User: The target is a bacterial cupin domain-containing protein: MEKRNIFVHNIIESKEEVFEKIISDKNFFVERIISSGQRSAEGFWYNQEQSEWVIVLQGNAKIEFEDDVILELNVGDYVLIPPHKKHRVIETSQIEKTIWLAIHYFTDK
The starting binder is an antibody Fv, numbered sequentially along each chain: VH: QVQLQQSGPDVVRPGVSVKISCKGSGYTSTDYLIHWVKQSHAKSLEWIGVINVDSGETKYNQKFKGKAAITVDKSSSTAYLELARLTSEDSAIYYCASGEDPDTLDYWGQGTSVTVSS VL: DIVLTQSPATLSVTPGDSVSLSCRASQTIGNILHWYQQKSHESPRLLIKYASTRVSGIPSRFSGSGSGTDFTLSINSVETEDFGMYFCQQYLGSTLTFGAGTKLELK

In silico complex, binder last:
């Protein structure tokens, strides 16, 4: 067994969010997301088949949902995004990297 | 070339506050960070906090919450560090610093000496 | 908070000696470790970023190595202008921290 640390990375600067799968299995995957002040492109929306539970571990963010709901997430805040709920990240911290942990899972039929 | 020019030294009595300025020049955009660092006479360096000049977003070392307030005047590219209710423990050199990356301190001001004397 | 422990506290050398300065982190920080020099009556100066990347204008006698928890700043053939304080710094966690420094001085 090897100890890993979710805060350890070598990302200096990126124009896009950086995704790393930590665990991948048949019905779910876990990923770390690192944001460097990115905002989603105008008109872009995530629309995914799986459920997503996501927590902010460092930094802060704002997630916009298709129904004009905006959630502000600080360290320790999490949200469960249902399948096909359109969402996008409209703001992430401008003073530090934002580190997210996301659990994606597929509900069995 | 990025340059950071700080205000001059202050000698103050205990219990008052001081406000130190840090004027930046040579930046290609207003989207940059200013950090504040305390250096005591024991030569140790302590990070006080950081501000994004464009957004005004701040983050503080928990140790300095209630002691320090970091602000910025975006139009003049000037950041400020205000220190409240000064004691002899606050006597130090205070630096502003800016990085090319969020976690590096590439450019440093000349330092501002604050002396708290009775 | 991530504690950075520097050793030795003082290093006395003769110009021309080669030296190594140690910085140890209280938890793994990858390569997010930076080195600064501070000469007497001057502001700190960034030397090495991300453990091993020398900043433009820094002499090639300075080099950095390490990852995880153990980091080293090496000075090959110390020159008289190299005397002063050396600090390591990280900002992986919520609080930016410095080591206590190593003083490089003339023997």
Where do they meet?

Reply: Mostly at two target loops. Heavy L33, V50, N52, E57 and K59 gather around target S93 to E96, while the light chain lies along F7 to I12. Residues labelled heavy or light belong to the antibody, and their partners to the target. All structures and effects here come from a prediction model, so real binding may differ.

User: Is light I29->V an upgrade or a downgrade?

Reply: Neither; a predicted sideways move. This CDR-L1 isoleucine only grazes V8, and valine makes no lasting contact, so little seems at stake. The start remains the working design.

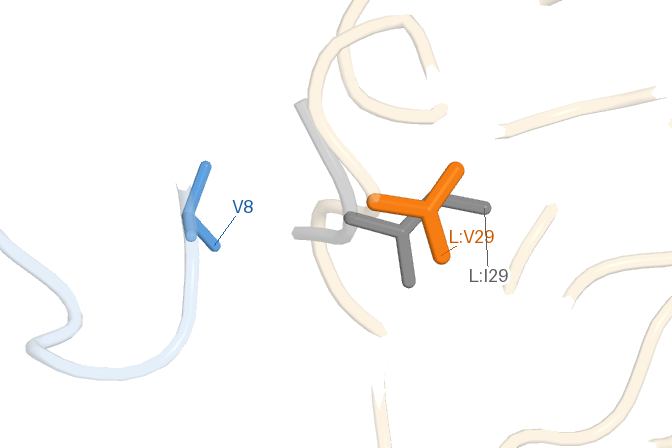
Light I29->V near target V8, with the old side chain gray, the new one orange and target residues blue. Here and below, any dashes link polar atoms that lie close in one sampled model; the text follows the consensus of the predictions, so the two can differ.

User: Sort heavy L33->Y: stronger binder, weaker binder or no change?

Reply: Much weaker, as predicted. The CDR-H1 leucine rests against I95, and with tyrosine the model cannot place the antibody reliably. The ring may fit poorly there. Leucine stays.

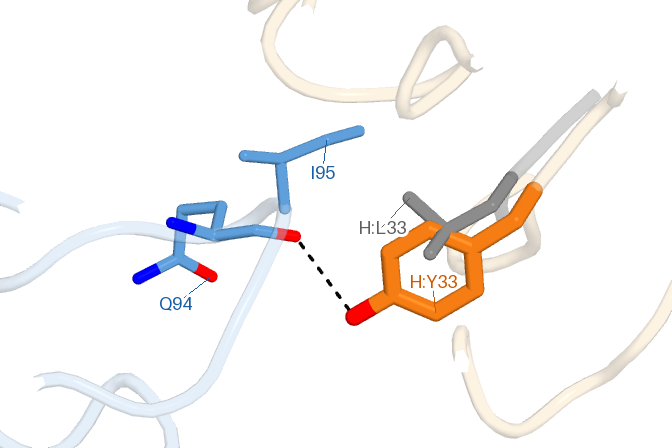
Heavy L33->Y with target Q94 and I95.

User: Is heavy L33->Q/I51->Y an improvement or a regression?

Reply: A large predicted regression, again without a trustworthy pose. Polar glutamine replaces the leucine against I95, and tyrosine replaces a CDR-H2 residue that just brushes it. Either could be responsible, though both substitutions at heavy 33 fit a need for compact, nonpolar packing. Neither mutation is kept.

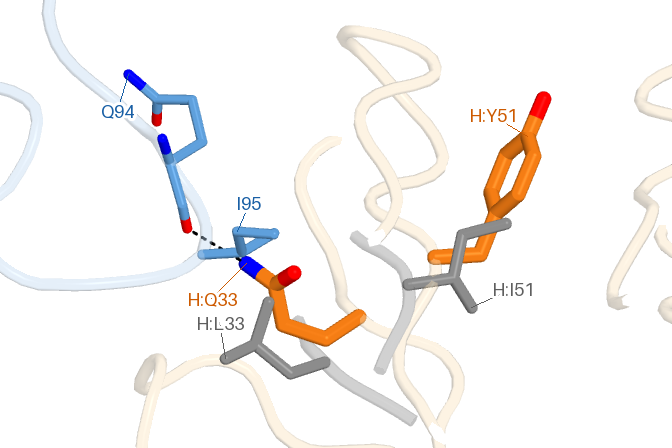
Heavy L33->Q/I51->Y with target Q94 and I95.

User: Does light G93->L upgrade or downgrade binding?

Reply: It is a predicted upgrade and enters the working design. The CDR-L3 glycine has no steady partner, whereas leucine settles against F7, plausibly burying hydrophobic surface. Light S94 also gains a hydrogen bond to E96, while heavy K59 loses its packing and salt bridge there.

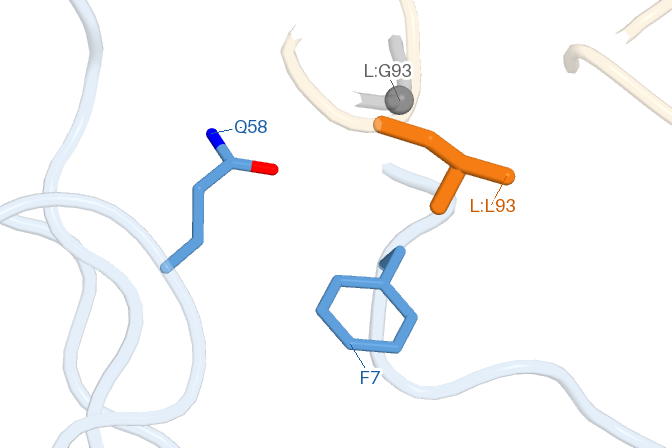
Light G93->L with target F7 and Q58.

User: Which bin does light L92->N fall into?

Reply: Weaker binder, by prediction. This neighbouring leucine covers F7 and V8, while asparagine only skims them and Q58. Losing that packing probably costs in this setting, so the step is dropped.

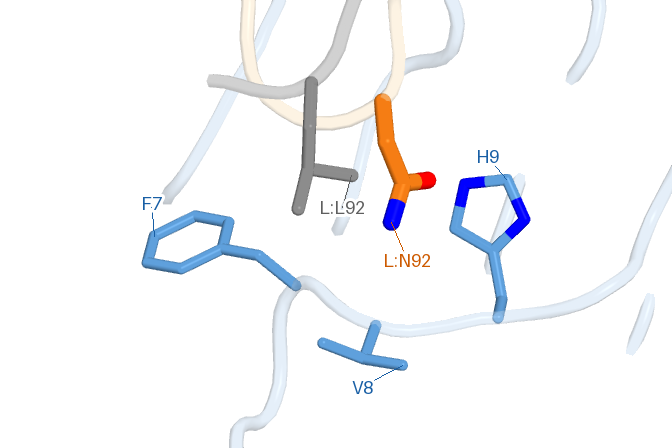
Light L92->N with target F7, V8 and H9.

User: Does heavy D101->G improve on the working design or regress?

Reply: Neither; it is expected to perform on par. Removing the CDR-H3 aspartate ends a like-charge encounter with E13, but light I32 also loses its hold on H9. The effects may cancel, and aspartate stays.

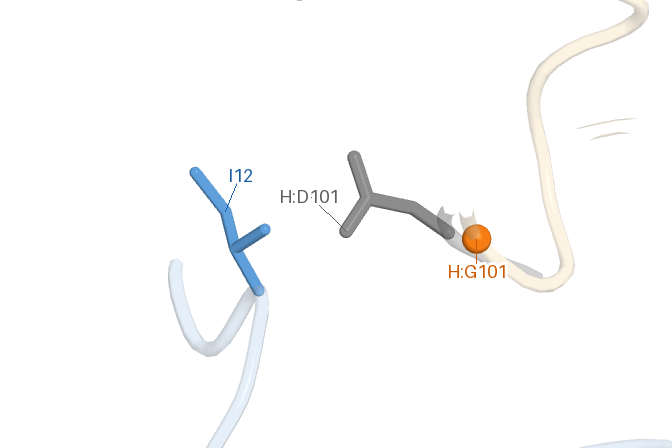
Heavy D101->G near target I12.

User: Upgrade or downgrade for heavy P102->M?

Reply: A predicted upgrade, carried forward. Proline has no consistent contact, but methionine nestles against S36 and the run from Q94 to K97. Its long, flexible side chain seems to fill unused space. Heavy D103 also gains a salt bridge to K97, and light N31 meets N10.

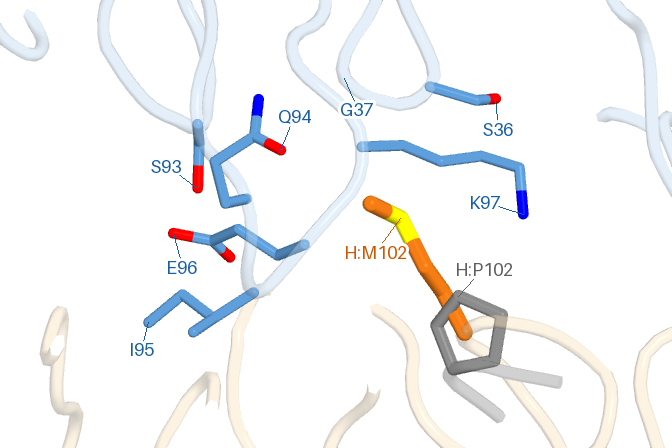
Heavy P102->M with target S36, G37 and S93 to K97.

User: Stronger, weaker or unchanged with heavy E57->Y/light S94->D?

Reply: Predicted weaker, so both are dropped. The CDR-H2 glutamate hydrogen-bonds to N60, S93 and the Q94 backbone, while tyrosine merely leans on Q94. Light D94 replaces a hydrogen bond to E96 with a like charge. Either could hurt, even though heavy K59 regains its salt bridge and light L92 presses against F7.

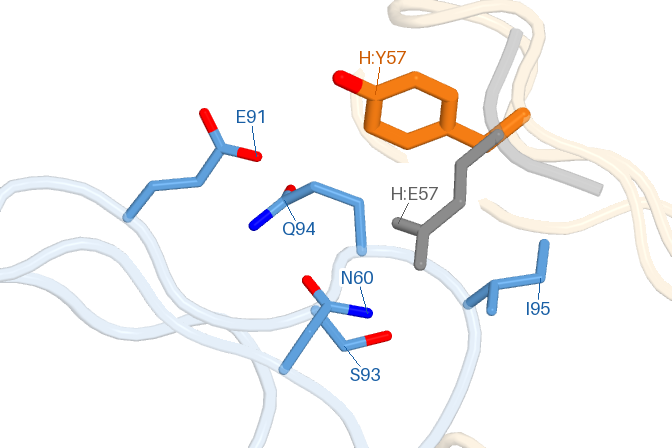
Heavy E57->Y near target N60, E91 and S93 to I95.

User: Improvement or regression for light T28->I/L92->N?

Reply: A predicted improvement, and both are kept. Isoleucine turns a glancing touch on V8 into nonpolar packing. Light L92 by now only brushes F7 and H9, so asparagine, which grazes F7, may sacrifice less than before. Light I32 also reaches N10, and light Y91 hydrogen-bonds to the I95 backbone. Neither mutation can be credited alone.

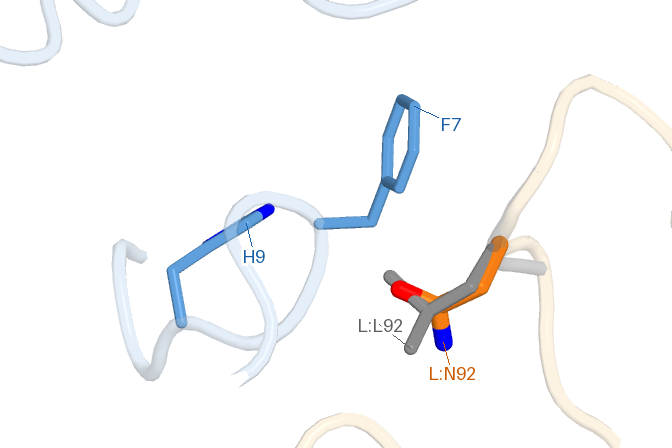
Light L92->N with target F7 and H9.

User: Is light I28->V/Y50->T a move up or down?

Reply: Up, in the model, and both join the working design. Valine preserves the V8 contact. In CDR-L2, threonine largely gives up tyrosine's contact with I12, but heavy D101, heavy D103 and light I32 close around that residue. Removing the ring may make room, though the pair's effects are not separated.

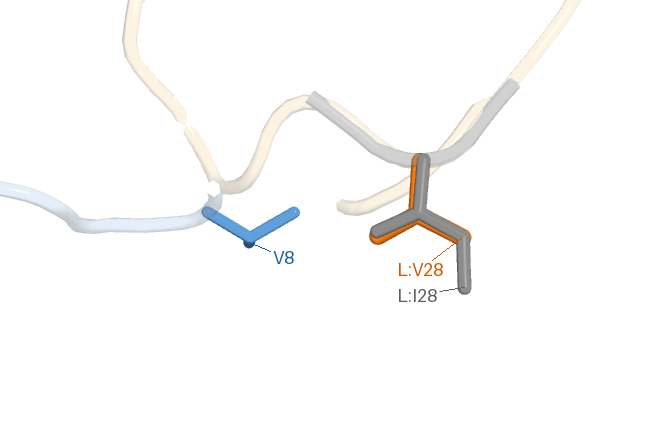
Light I28->V with target V8.

User: How would you bin heavy D103->F?

Reply: No predicted change. Phenylalanine lies against H9, I12 and K97 but forfeits the K97 salt bridge, and light L93 loses a backbone hydrogen bond to Q58. Extra packing appears to offset the polar losses. Aspartate stays.

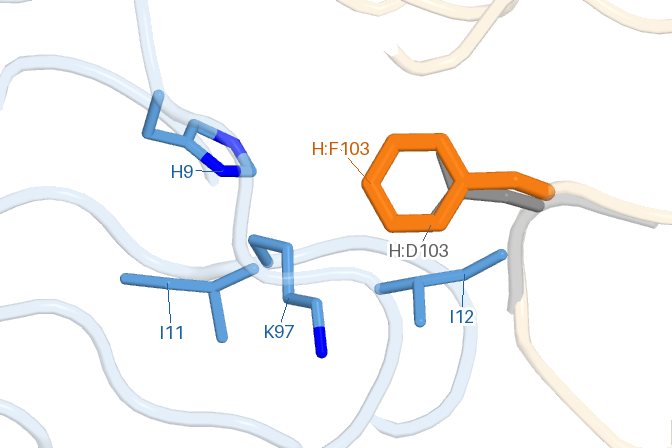
Heavy D103->F with target H9, I11, I12 and K97.

User: Does heavy D31->L/light Y91->H improve or regress?

Reply: It is computed to be on par and is not kept. Heavy 31 loses a faint touch on Q94, light 91 its hydrogen bond to the I95 backbone, and light L93 its bond to Q58. Light I32 gains contact with I11. The contacts do not clearly explain why the losses cost so little.

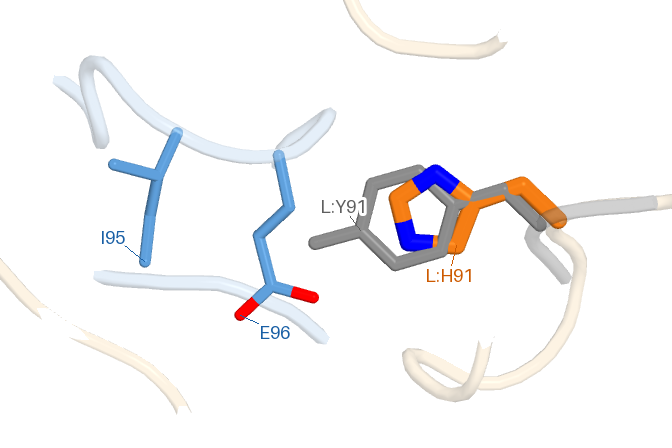
Light Y91->H with target I95 and E96.

User: Would heavy E57->A be an upgrade or a downgrade?

Reply: A predicted downgrade. Alanine cannot make glutamate's hydrogen bonds to N60, S93 and the Q94 backbone, and scarcely reaches I95. This single mutation supports the value of that polar network, which tyrosine also lacks. Glutamate stays.

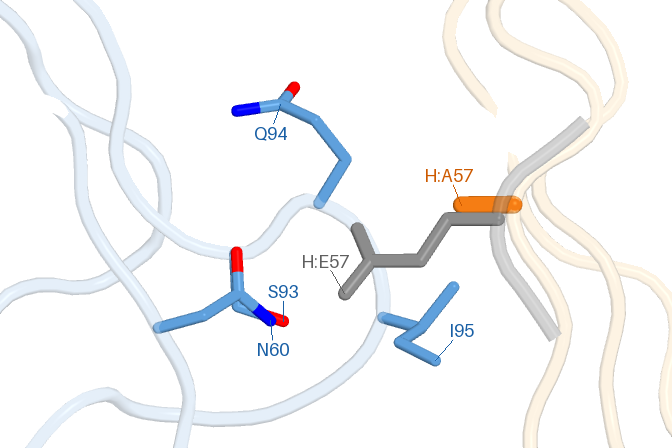
Heavy E57->A with target N60, S93, Q94 and I95.

User: Which bin for light V28->Y/I32->Q?

Reply: Weaker binder, the model suggests, so neither is kept. Tyrosine still meets V8. Glutamine trades packing against N10 and I12 for hydrogen bonds to H9 and the F7 and H9 backbone. Heavy D103 leaves I12, and light N31 loses its backbone bond to N10. Those losses may outweigh the gains, which include heavy K59's salt bridge to E96, but the blame cannot be divided.

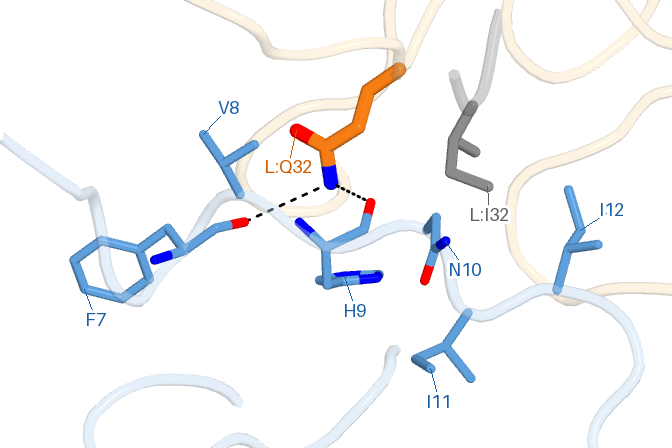
Light I32->Q with target F7 to I12.

User: Is heavy M102->G/light G30->R an improvement or a regression?

Reply: A large predicted regression, and both are dropped. Glycine abandons all of methionine's contacts, heavy D103 loses I12 and K97, and light N31's bond to N10 breaks. Arginine in CDR-L1 does settle against V8 and H9, and light T50 against I12. Losing methionine is a likely cause, given its earlier effect, though arginine may contribute.

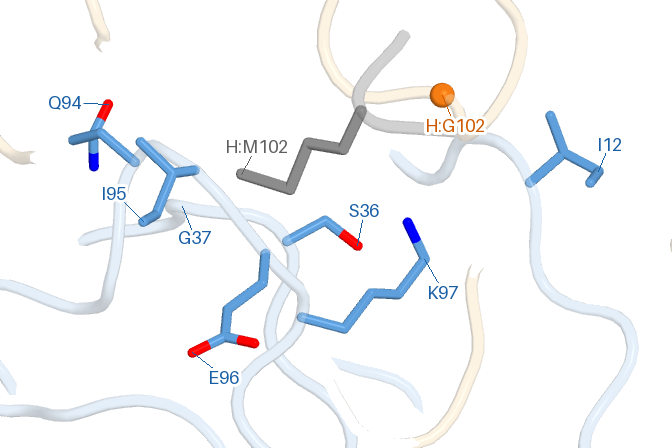
Heavy M102->G with target I12, S36, G37 and Q94 to K97.

User: Upgrade or downgrade with light I32->R?

Reply: Neither; a sideways move in the prediction. Unlike glutamine, arginine retains the packing against N10 and I12, probably through its long aliphatic stem. It also touches and hydrogen-bonds to H9, and light T50 meets I12, without evident benefit. Isoleucine stays.

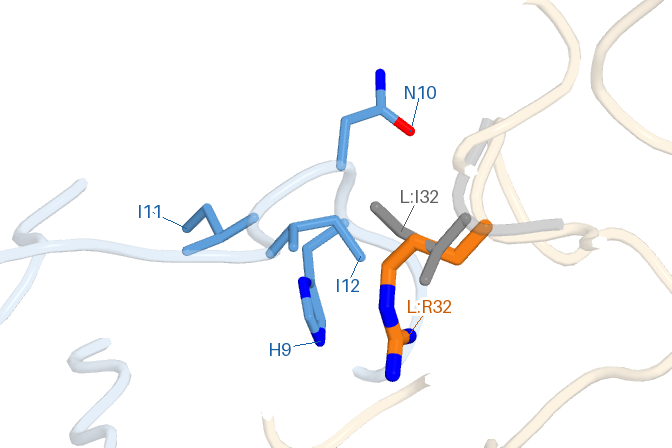
Light I32->R with target H9 to I12.

User: Which design comes out best overall?

Reply: The one carrying heavy P102->M and light T28->V/Y50->T/L92->N/G93->L. It is predicted to bind far better than the start, with a confidently modelled interface.

Its sequence is: VH: QVQLQQSGPDVVRPGVSVKISCKGSGYTSTDYLIHWVKQSHAKSLEWIGVINVDSGETKYNQKFKGKAAITVDKSSSTAYLELARLTSEDSAIYYCASGEDMDTLDYWGQGTSVTVSS VL: DIVLTQSPATLSVTPGDSVSLSCRASQVIGNILHWYQQKSHESPRLLIKTASTRVSGIPSRFSGSGSGTDFTLSINSVETEDFGMYFCQQYNLSTLTFGAGTKLELK

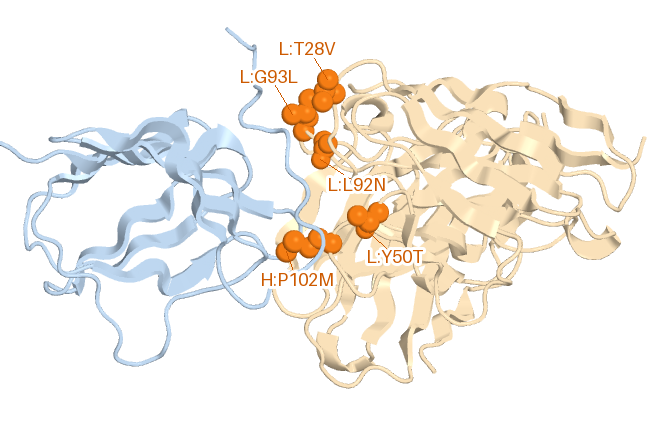
The final complex, with the target pale blue, the binder pale orange and side chains that differ from the start as orange spheres.

User: What does this target want from a binder?

Reply: The predictions favor nonpolar packing on both loops, supported by well-placed hydrogen bonds. Around target S93 to K97, they favor leucine at heavy 33 against I95, methionine at heavy 102 reaching toward S36, and glutamate at heavy 57 bonding to N60, S93 and Q94.

Along F7 to I12, they favor leucine at light 93 against F7. Valine at light 28 against V8 and a small residue at light 50 also fit, though both come from paired mutations. Light 32 seems to need a side chain that covers N10 and I12, as isoleucine and arginine do. Heavy 103 tolerates either a salt bridge or aromatic packing at K97.

The predictions argue against tyrosine at heavy 33 and against stripping heavy 57 of its hydrogen bonds. On paired evidence, they also discourage glutamine at heavy 33, glycine at heavy 102 and an acid at light 94 facing E96. Extra contacts alone do not ensure a predicted gain, particularly when they displace existing ones.